The site on this histidine kinase posed a mixed chemical problem. Greasy helix side chains lay beside a strand with backbone groups available for hydrogen bonding, and acidic residues flanked both. A binder had to cover the nonpolar surface while giving the polar groups suitable partners.

The target sequence: MLRAFRGKRLIVVERRPSLTAACHAQLTAAGATVAGPVSSVEQVLNLLEAGDVDGAIIDVKVDVEMMLRLAMLLESMATPFVFASFIDVNSEGYAFTGDRKHLRKIADVLFGSPGPASTLH

The starting binder, a nanobody: QVQLQESGGGLVQAGGSLRLSCTTSGFTSSILGISWFRQAPGEEREFVGEIIVIGDSTRYADSVKGRFTISRDNAKNTFYLQMNSLKTEDTAVYYCARRIGGFLRTSERWFDPWGQGTQVTVSS

Backbone model:
């Protein structure tokens, strides 16, 4: 179910916007608003300070130092986030490709049940 | 295809030691951190500890602190869980998992992929 995206404002972090355009269209069709895409920690901070961000999706191809800086920033702002593969459908972890099944998994990670997380995979 | 594979489990007497390995393969992107979990029969998976790759920062559940140590060998794409002073309560299937979100959060949803697990049995 992609209803979990309805009414959500999401930051997308990537280095190459062309693949995200397809995913952007799928998120918009599900009722989400996409902030970005952006490519720097400073841009993410600016979007977070502007308010009303419900989550972030970060390309796994950002370097590990950027992963850590984004993870620390997003946690400090209580913003859920996930690292996802934007480019390769044979993804490392969660794929972010516009496929409904892949988007459902991302939604479950970001917006899952209240309380302790389920064992959904 | 990305994979994590645990090894090194087995039967050990209480007070003994084991070292588990988590070998990573198929990753073309960076790994922020690797966590260890365990699951005893009839229980939910329990967080054991985590290493964040930058700086090799580690943290542990209170139940294992001081007895377990996480380390890595980047040259071999391998992470280790050294378990000392083992107790019968440590009997479980041990899993390693890659963090994909939720910095410092320990709910299972923040981790993917997971290894298939390795059994550790601590006898009295």
């Amino acid at each position: 179910m992609l209803r979990a995206f309805r009414g959500k404002r999401l930051i997308v972090v990537e280095r190459r916007p062309s693949l995200t355009a397809a995913c952007h269209a799928q998120l918009t069709a599900a009722g989400a608003t996409v902030a970005g895409p952006v490519s720097s920690v400073e841009q993410v901070l600016n979007l977070l300070e502007a308010g009303d961000v419900d989550g972030a999706i970060i390309d796994v191809k950002v370097d590990v130092e950027m992963m850590l800086r984004l993870a620390m920033l997003l946690e400090s702002m209580a913003t859920p986030f996930v690292f996802a593969s934007f480019i390769d459908v044979n993804s490392e972890g969660y794929a972010f490709t516009g496929d409904r099944k892949h988007l459902r998994k991302i939604a479950d990670v970001l917006f899952g049940s209240p309380g302790p997380a389920s064992t959904l995979h | 295809q990305v994979q994590l594979q645990e090894s090194g489990g087995g039967l050990v007497q209480a007070g003994g030691s084991l070292r588990l390995s988590c070998t990573t393969s198929g990753f073309t992107s960076s790994i922020l951190g690797i966590s260890w979990f365990r699951q005893a029969p009839g229980e939910e998976r329990e967080f054991v500890g985590e290493i964040i790759v930058i700086g090799d920062s580690t943290r542990y559940a209170d139940s294992v602190k001081g007895r377990f140590t996480i380390s890595r060998d980047n040259a071999k794409n391998t992470f280790y869980l050294q378990m000392n002073s083992l107790k019968t309560e440590d009997t479980a299937v041990y899993y390693c998992a890659r963090r994909i979100g939720g910095f410092l959060r320990t709910s299972e949803r923040w981790f993917d992929p997971w290894g298939q697990g390795t059994q550790v049995t601590v006898s009295s």

Nothing here was measured: the structures were computed, and every binding outcome was inferred from them. Residues are numbered sequentially along each chain, without an antibody numbering scheme.

## Mutant 1: I54->L + F103->Y

In the starting binder, I54 in CDR2 rested against target V64, E65 and L68, while F103 in CDR3 covered target L68, A71, M72, E75 and F81. In the prediction, I54->L + F103->Y appeared to improve binding.

Both new side chains kept the same partners, so the contacts did not explain the gain, and neither mutation could be credited alone. This mutant became the working design.

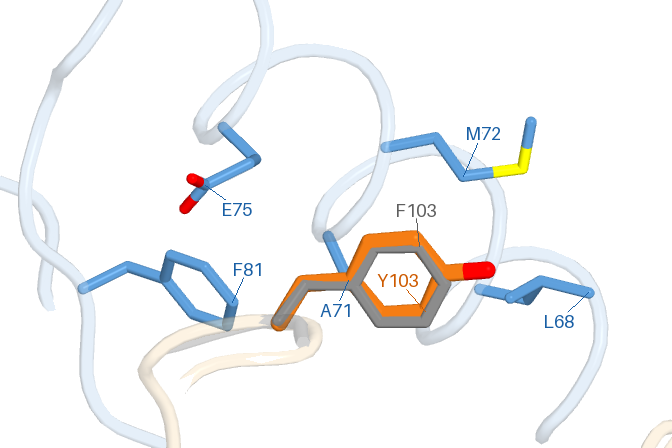
F103->Y beside target L68, A71, M72, E75 and F81, with the old side chain gray, the new one orange and target residues blue. These views use one predicted model apiece and draw its polar contacts as dashes; some don't hold up in repeat predictions, and the text doesn't count them.

## Mutant 2: D112->I

Binder D112 in CDR3 lay against target Y94 and formed a salt bridge with target K105. The predicted binding verdict for D112->I: improved.

Isoleucine gave up the salt bridge but touched both G93 and Y94 on the target. Nonpolar cover probably suited this loop better than a charge did. Elsewhere, binder I100 reached target G93, and binder S29 and G102 gained backbone hydrogen bonds with target E92 and F81, respectively. The mutation was carried forward.

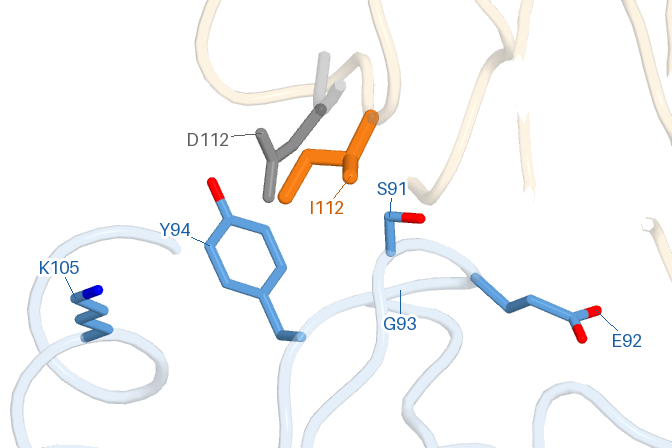
D112->I with target S91, E92, G93, Y94 and K105.

## Mutant 3: I52->D + P113->Q

Binder I52 in CDR2 only grazed target L68, and P113 in CDR3 had no lasting contact. In comparison to the working design, the binder carrying I52->D + P113->Q showed a large loss of predicted affinity.

It could not be placed reliably on the target and was dropped. A charge near leucine or a loosened CDR3 might have been responsible.

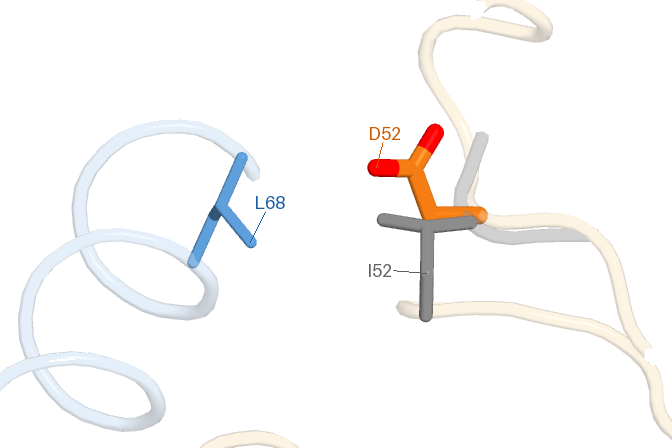
I52->D near target L68, with the mutant laid onto the earlier design's pose.

## Mutant 4: R98->N

Binder R98 in CDR3 hydrogen-bonded to the backbone of target E92. As for R98->N, this binder was predicted to hold the target far more loosely.

No dependable binding geometry emerged. Asparagine was probably too short to reach the same backbone, and arginine stayed.

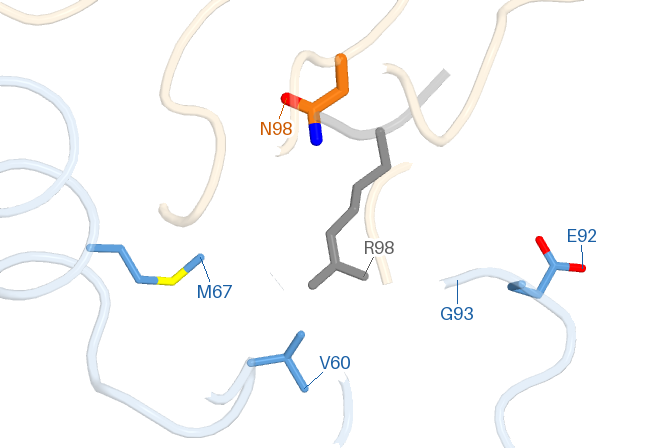
R98->N with target V60, M67, E92 and G93.

## Mutant 5: L54->I + Y103->F

This pair restored two starting residues. Binder L54 touched target V64, E65 and L68, and binder Y103 sat against the helix and F81 of the target. The computed effect of L54->I + Y103->F was a probable wash.

The partners were unchanged. With I112 present, the benefit seen in mutant 1 was no longer evident. The working design kept L54 and Y103.

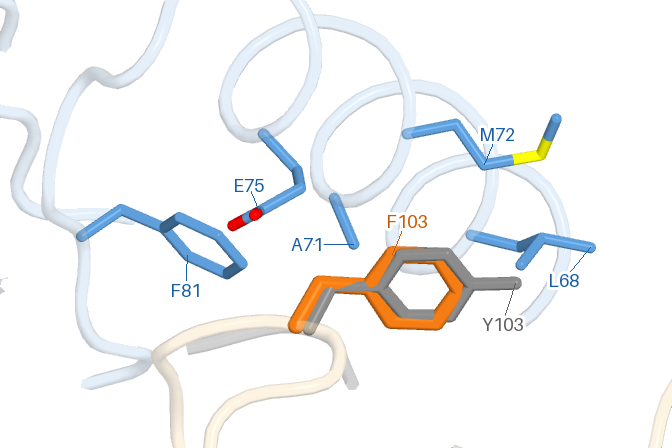
Y103->F against target L68, A71, M72, E75 and F81.

## Mutant 6: R105->Y

Binder R105 in CDR3 formed a salt bridge with target E75. Relative to the working design, R105->Y was predicted to bind far worse.

Tyrosine found no stable partner, and the binder shifted. Binder S29 lost a backbone hydrogen bond to target E92, while binder L54 and I100 slipped off target V64 and G93, respectively. The charge pair had likely helped hold the whole binder in position, and R105 was retained.

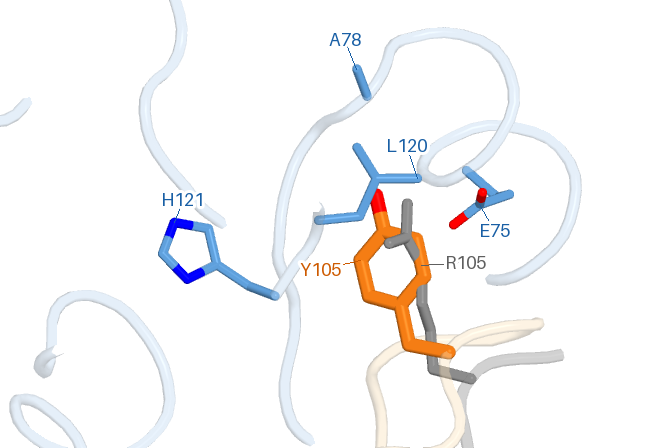
R105->Y with target E75, A78, L120 and H121.

## Mutant 7: I31->Y

Binder I31 in CDR1 made only glancing contact with target V64. In the model, I31->Y appeared to impair binding severely.

Tyrosine merely brushed target V64 and M67. Meanwhile, binder T28 lost hydrogen bonds to target K61 and E92, and binder V2 left target S91. The bulky ring may have displaced its neighbours, and it was not kept.

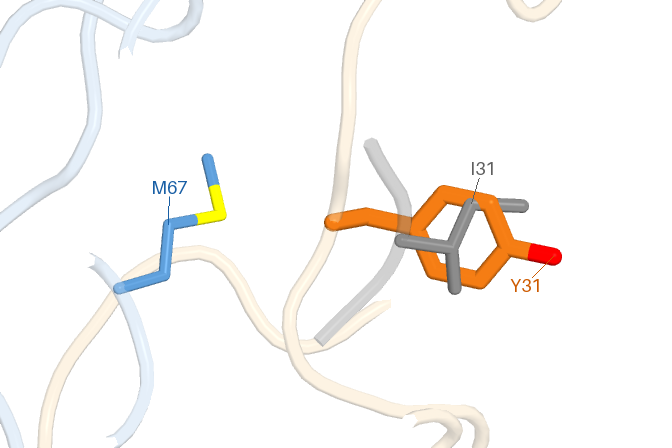
I31->Y beside target M67.

## Mutant 8: S30->E + R98->N

Binder S30 in CDR1 nestled against target V64 and M67, while binder R98 held the backbone of target E92. The computed binding verdict for S30->E + R98->N: greatly worsened.

The mutant had no trustworthy placement and was discarded. R98->N had done similar damage alone, so this said little about glutamate at position 30.

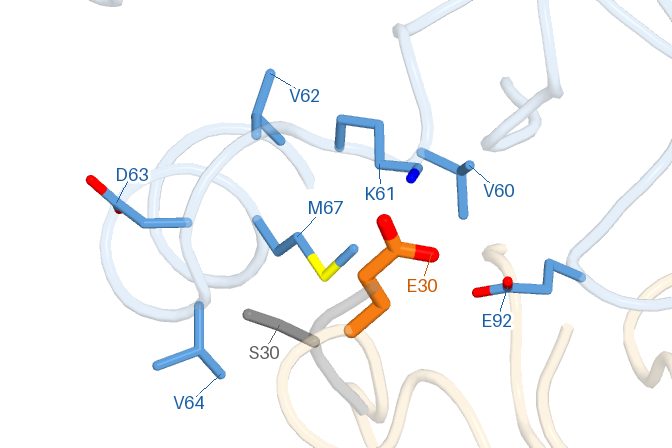
S30->E near target V60 through V64, M67 and E92, with the mutant laid onto the earlier design's pose.

## Mutant 9: S29->R + L32->F

In CDR1, binder S29 touched target V60 and hydrogen-bonded to target E92, while binder L32 met target M67, L68 and F83. Compared with the working design, the binder carrying S29->R + L32->F showed a steep loss of predicted affinity.

The modelled complex was too uncertain to read, and the pair was dropped. Both mutations added bulk at closely fitted positions, so either might have caused crowding.

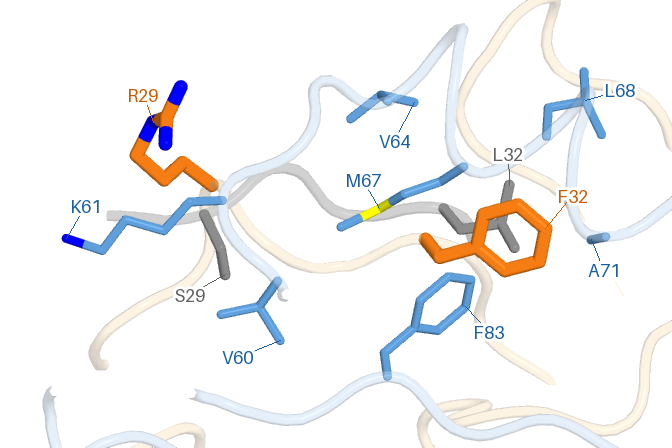
S29->R and L32->F with target V60, K61, V64, M67, L68, A71 and F83.

## Mutant 10: F27->Y + I100->Y

Binder F27 in CDR1 skimmed target E92. Binder I100 in CDR3 paired its backbone with that of target F83 and leaned on target F83, G93 and Y94. With F27->Y + I100->Y, the binder was expected to grip the target much more loosely.

Y100 kept those contacts and added target V60, but Y27 had no consistent partner, and binder T28 lost its hydrogen bonds to target K61 and E92. Either tyrosine could have disturbed CDR1, and neither was adopted.

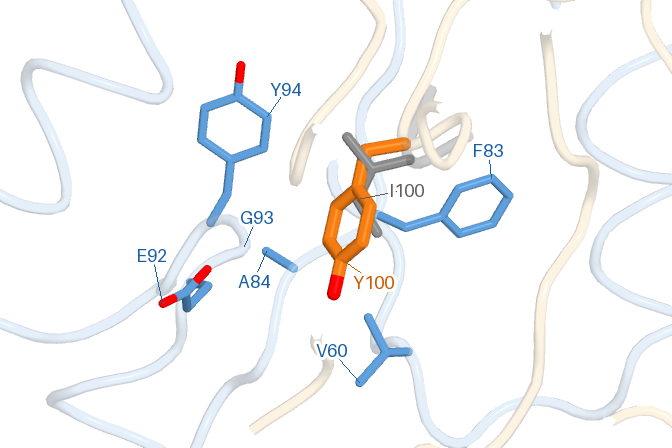
I100->Y among target V60, F83, A84, E92, G93 and Y94.

## Mutant 11: I100->V + Y103->F

Binder I100 spanned target F83, G93 and Y94, and binder Y103 covered the target's helix and F81. I100->V + Y103->F came out of the prediction as a probable wash.

V100 kept the backbone bond and its contact with target Y94, though side-chain contact with target F83 and G93 lapsed and binder L54 left target V64. F103 kept the same partners. A smaller nonpolar residue seemed adequate at 100, but the working design stayed as it was.

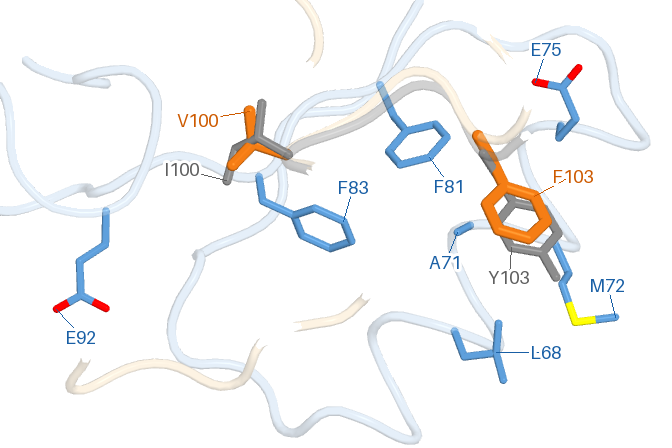
I100->V and Y103->F with target L68, A71, M72, E75, F81, F83 and E92.

## Mutant 12: Y103->F

This mutation removed only the hydroxyl from binder Y103, whose side chain met target L68, A71, M72, E75 and F81. Relative to the working design, Y103->F was predicted to bind about the same.

Phenylalanine touched all the same residues, suggesting that the ring did the work. Y103 remained.

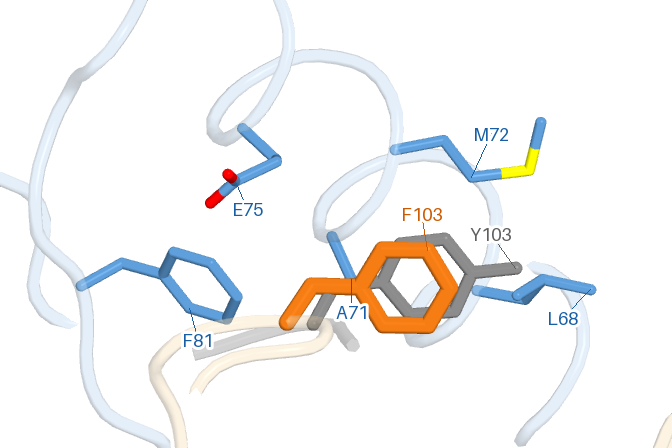
Y103->F beside target L68, A71, M72, E75 and F81.

## Mutant 13: W110->I

Binder W110 in CDR3 lay across target V82 and V109. W110->I appeared to weaken modelled binding drastically.

The binder no longer settled into a credible position. Isoleucine, though nonpolar, probably could not span strand and helix as the broad indole had. Tryptophan was kept.

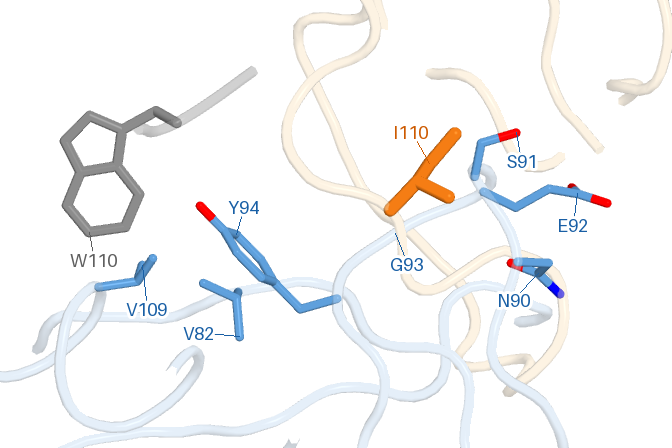
W110->I near target V82, Y94 and V109, with the mutant laid onto the earlier design's pose.

## Mutant 14: I100->T + Y103->F

Binder I100 again started against target F83, G93 and Y94, and binder Y103 against the target's helix and F81. The predicted binding verdict for I100->T + Y103->F: worsened.

T100 kept the backbone bond to target F83 but made no side-chain contacts, while F103 held its place. Since Y103->F was neutral alone and alongside valine, threonine was the likely cause. It resembles valine in shape but puts a hydroxyl where this surface seemed to prefer a methyl. The mutant was set aside.

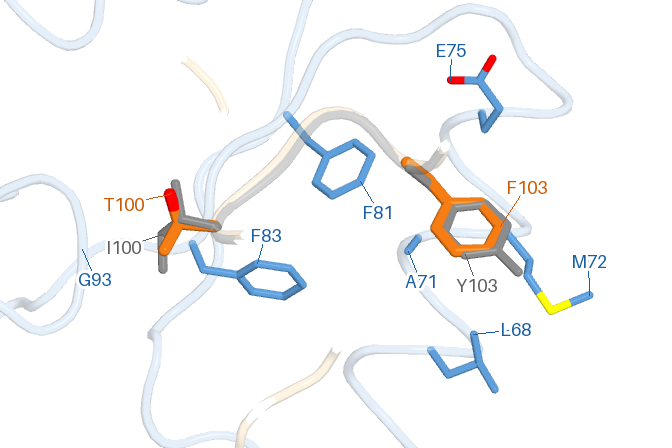
I100->T and Y103->F with target L68, A71, M72, E75, F81, F83 and G93.

## Mutant 15: G102->N

Binder G102 in CDR3 shared a backbone hydrogen bond with target F81. In comparison to the working design, the binder carrying G102->N showed a large drop in computed affinity.

No reliable complex was predicted, and glycine stayed. Pairing with the strand may have required a close approach or a backbone shape that glycine allows most easily.

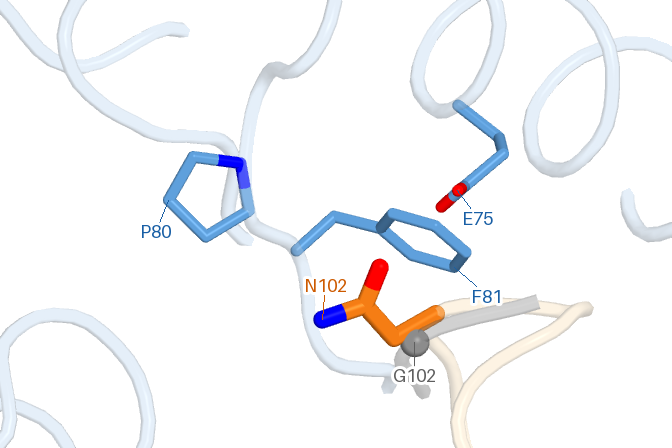
G102->N near target E75, P80 and F81, with the mutant laid onto the earlier design's pose.

## Mutant 16: G102->V

Here a nonpolar side chain replaced binder G102, the backbone partner of target F81. With G102->V, the binder was predicted to hold the target far more loosely.

Its placement was again uncertain, and it was not kept. Polar and nonpolar replacements had fared alike, pointing to limited space or backbone geometry.

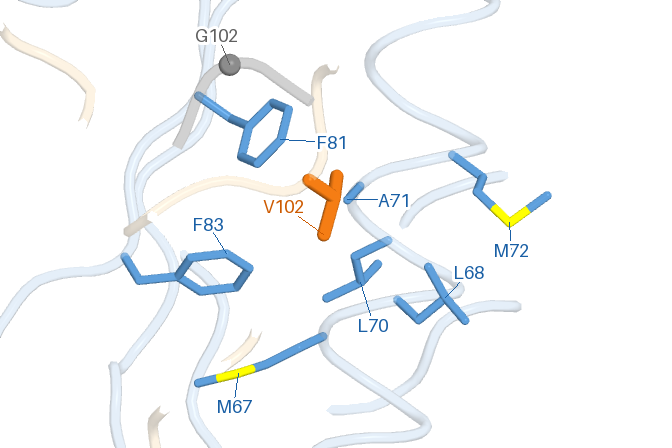
G102->V near target M67, L68, A71, F81 and F83, with the mutant laid onto the earlier design's pose.

## What the predictions favored

The best design was mutant 2, carrying I54->L + F103->Y + D112->I. It had a confidently modelled interface and was predicted to bind far better than the start.

Its sequence: QVQLQESGGGLVQAGGSLRLSCTTSGFTSSILGISWFRQAPGEEREFVGEIIVLGDSTRYADSVKGRFTISRDNAKNTFYLQMNSLKTEDTAVYYCARRIGGYLRTSERWFIPWGQGTQVTVSS

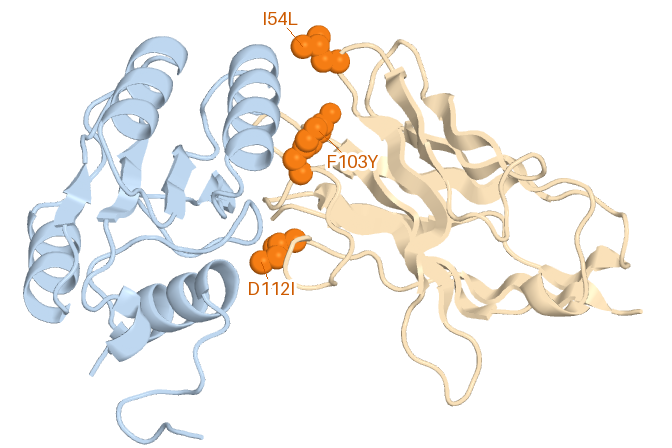
The final complex, with the target pale blue, the binder pale orange and the side chains that differ from the start as orange spheres.

The predictions favored a CDR3 that paired with the target's strand and covered the surface on either side. That meant glycine at binder position 102, isoleucine or valine at 100, tyrosine or phenylalanine at 103, and tryptophan at 110. Isoleucine in place of aspartate at 112 gave the clearest single gain, while either leucine or isoleucine served at 54 in CDR2.

Around that core, the models favored polar anchors: binder R105 for target E75, binder R98 for the backbone of target E92, and small hydrogen-bonding residues at binder 28 and 29 for that same glutamate, though those two were never mutated alone. The changes to avoid were replacing either arginine, adding a side chain at 102, making 100 polar, shrinking 110, and adding bulk in CDR1, even at a position like 31 that hardly met the target.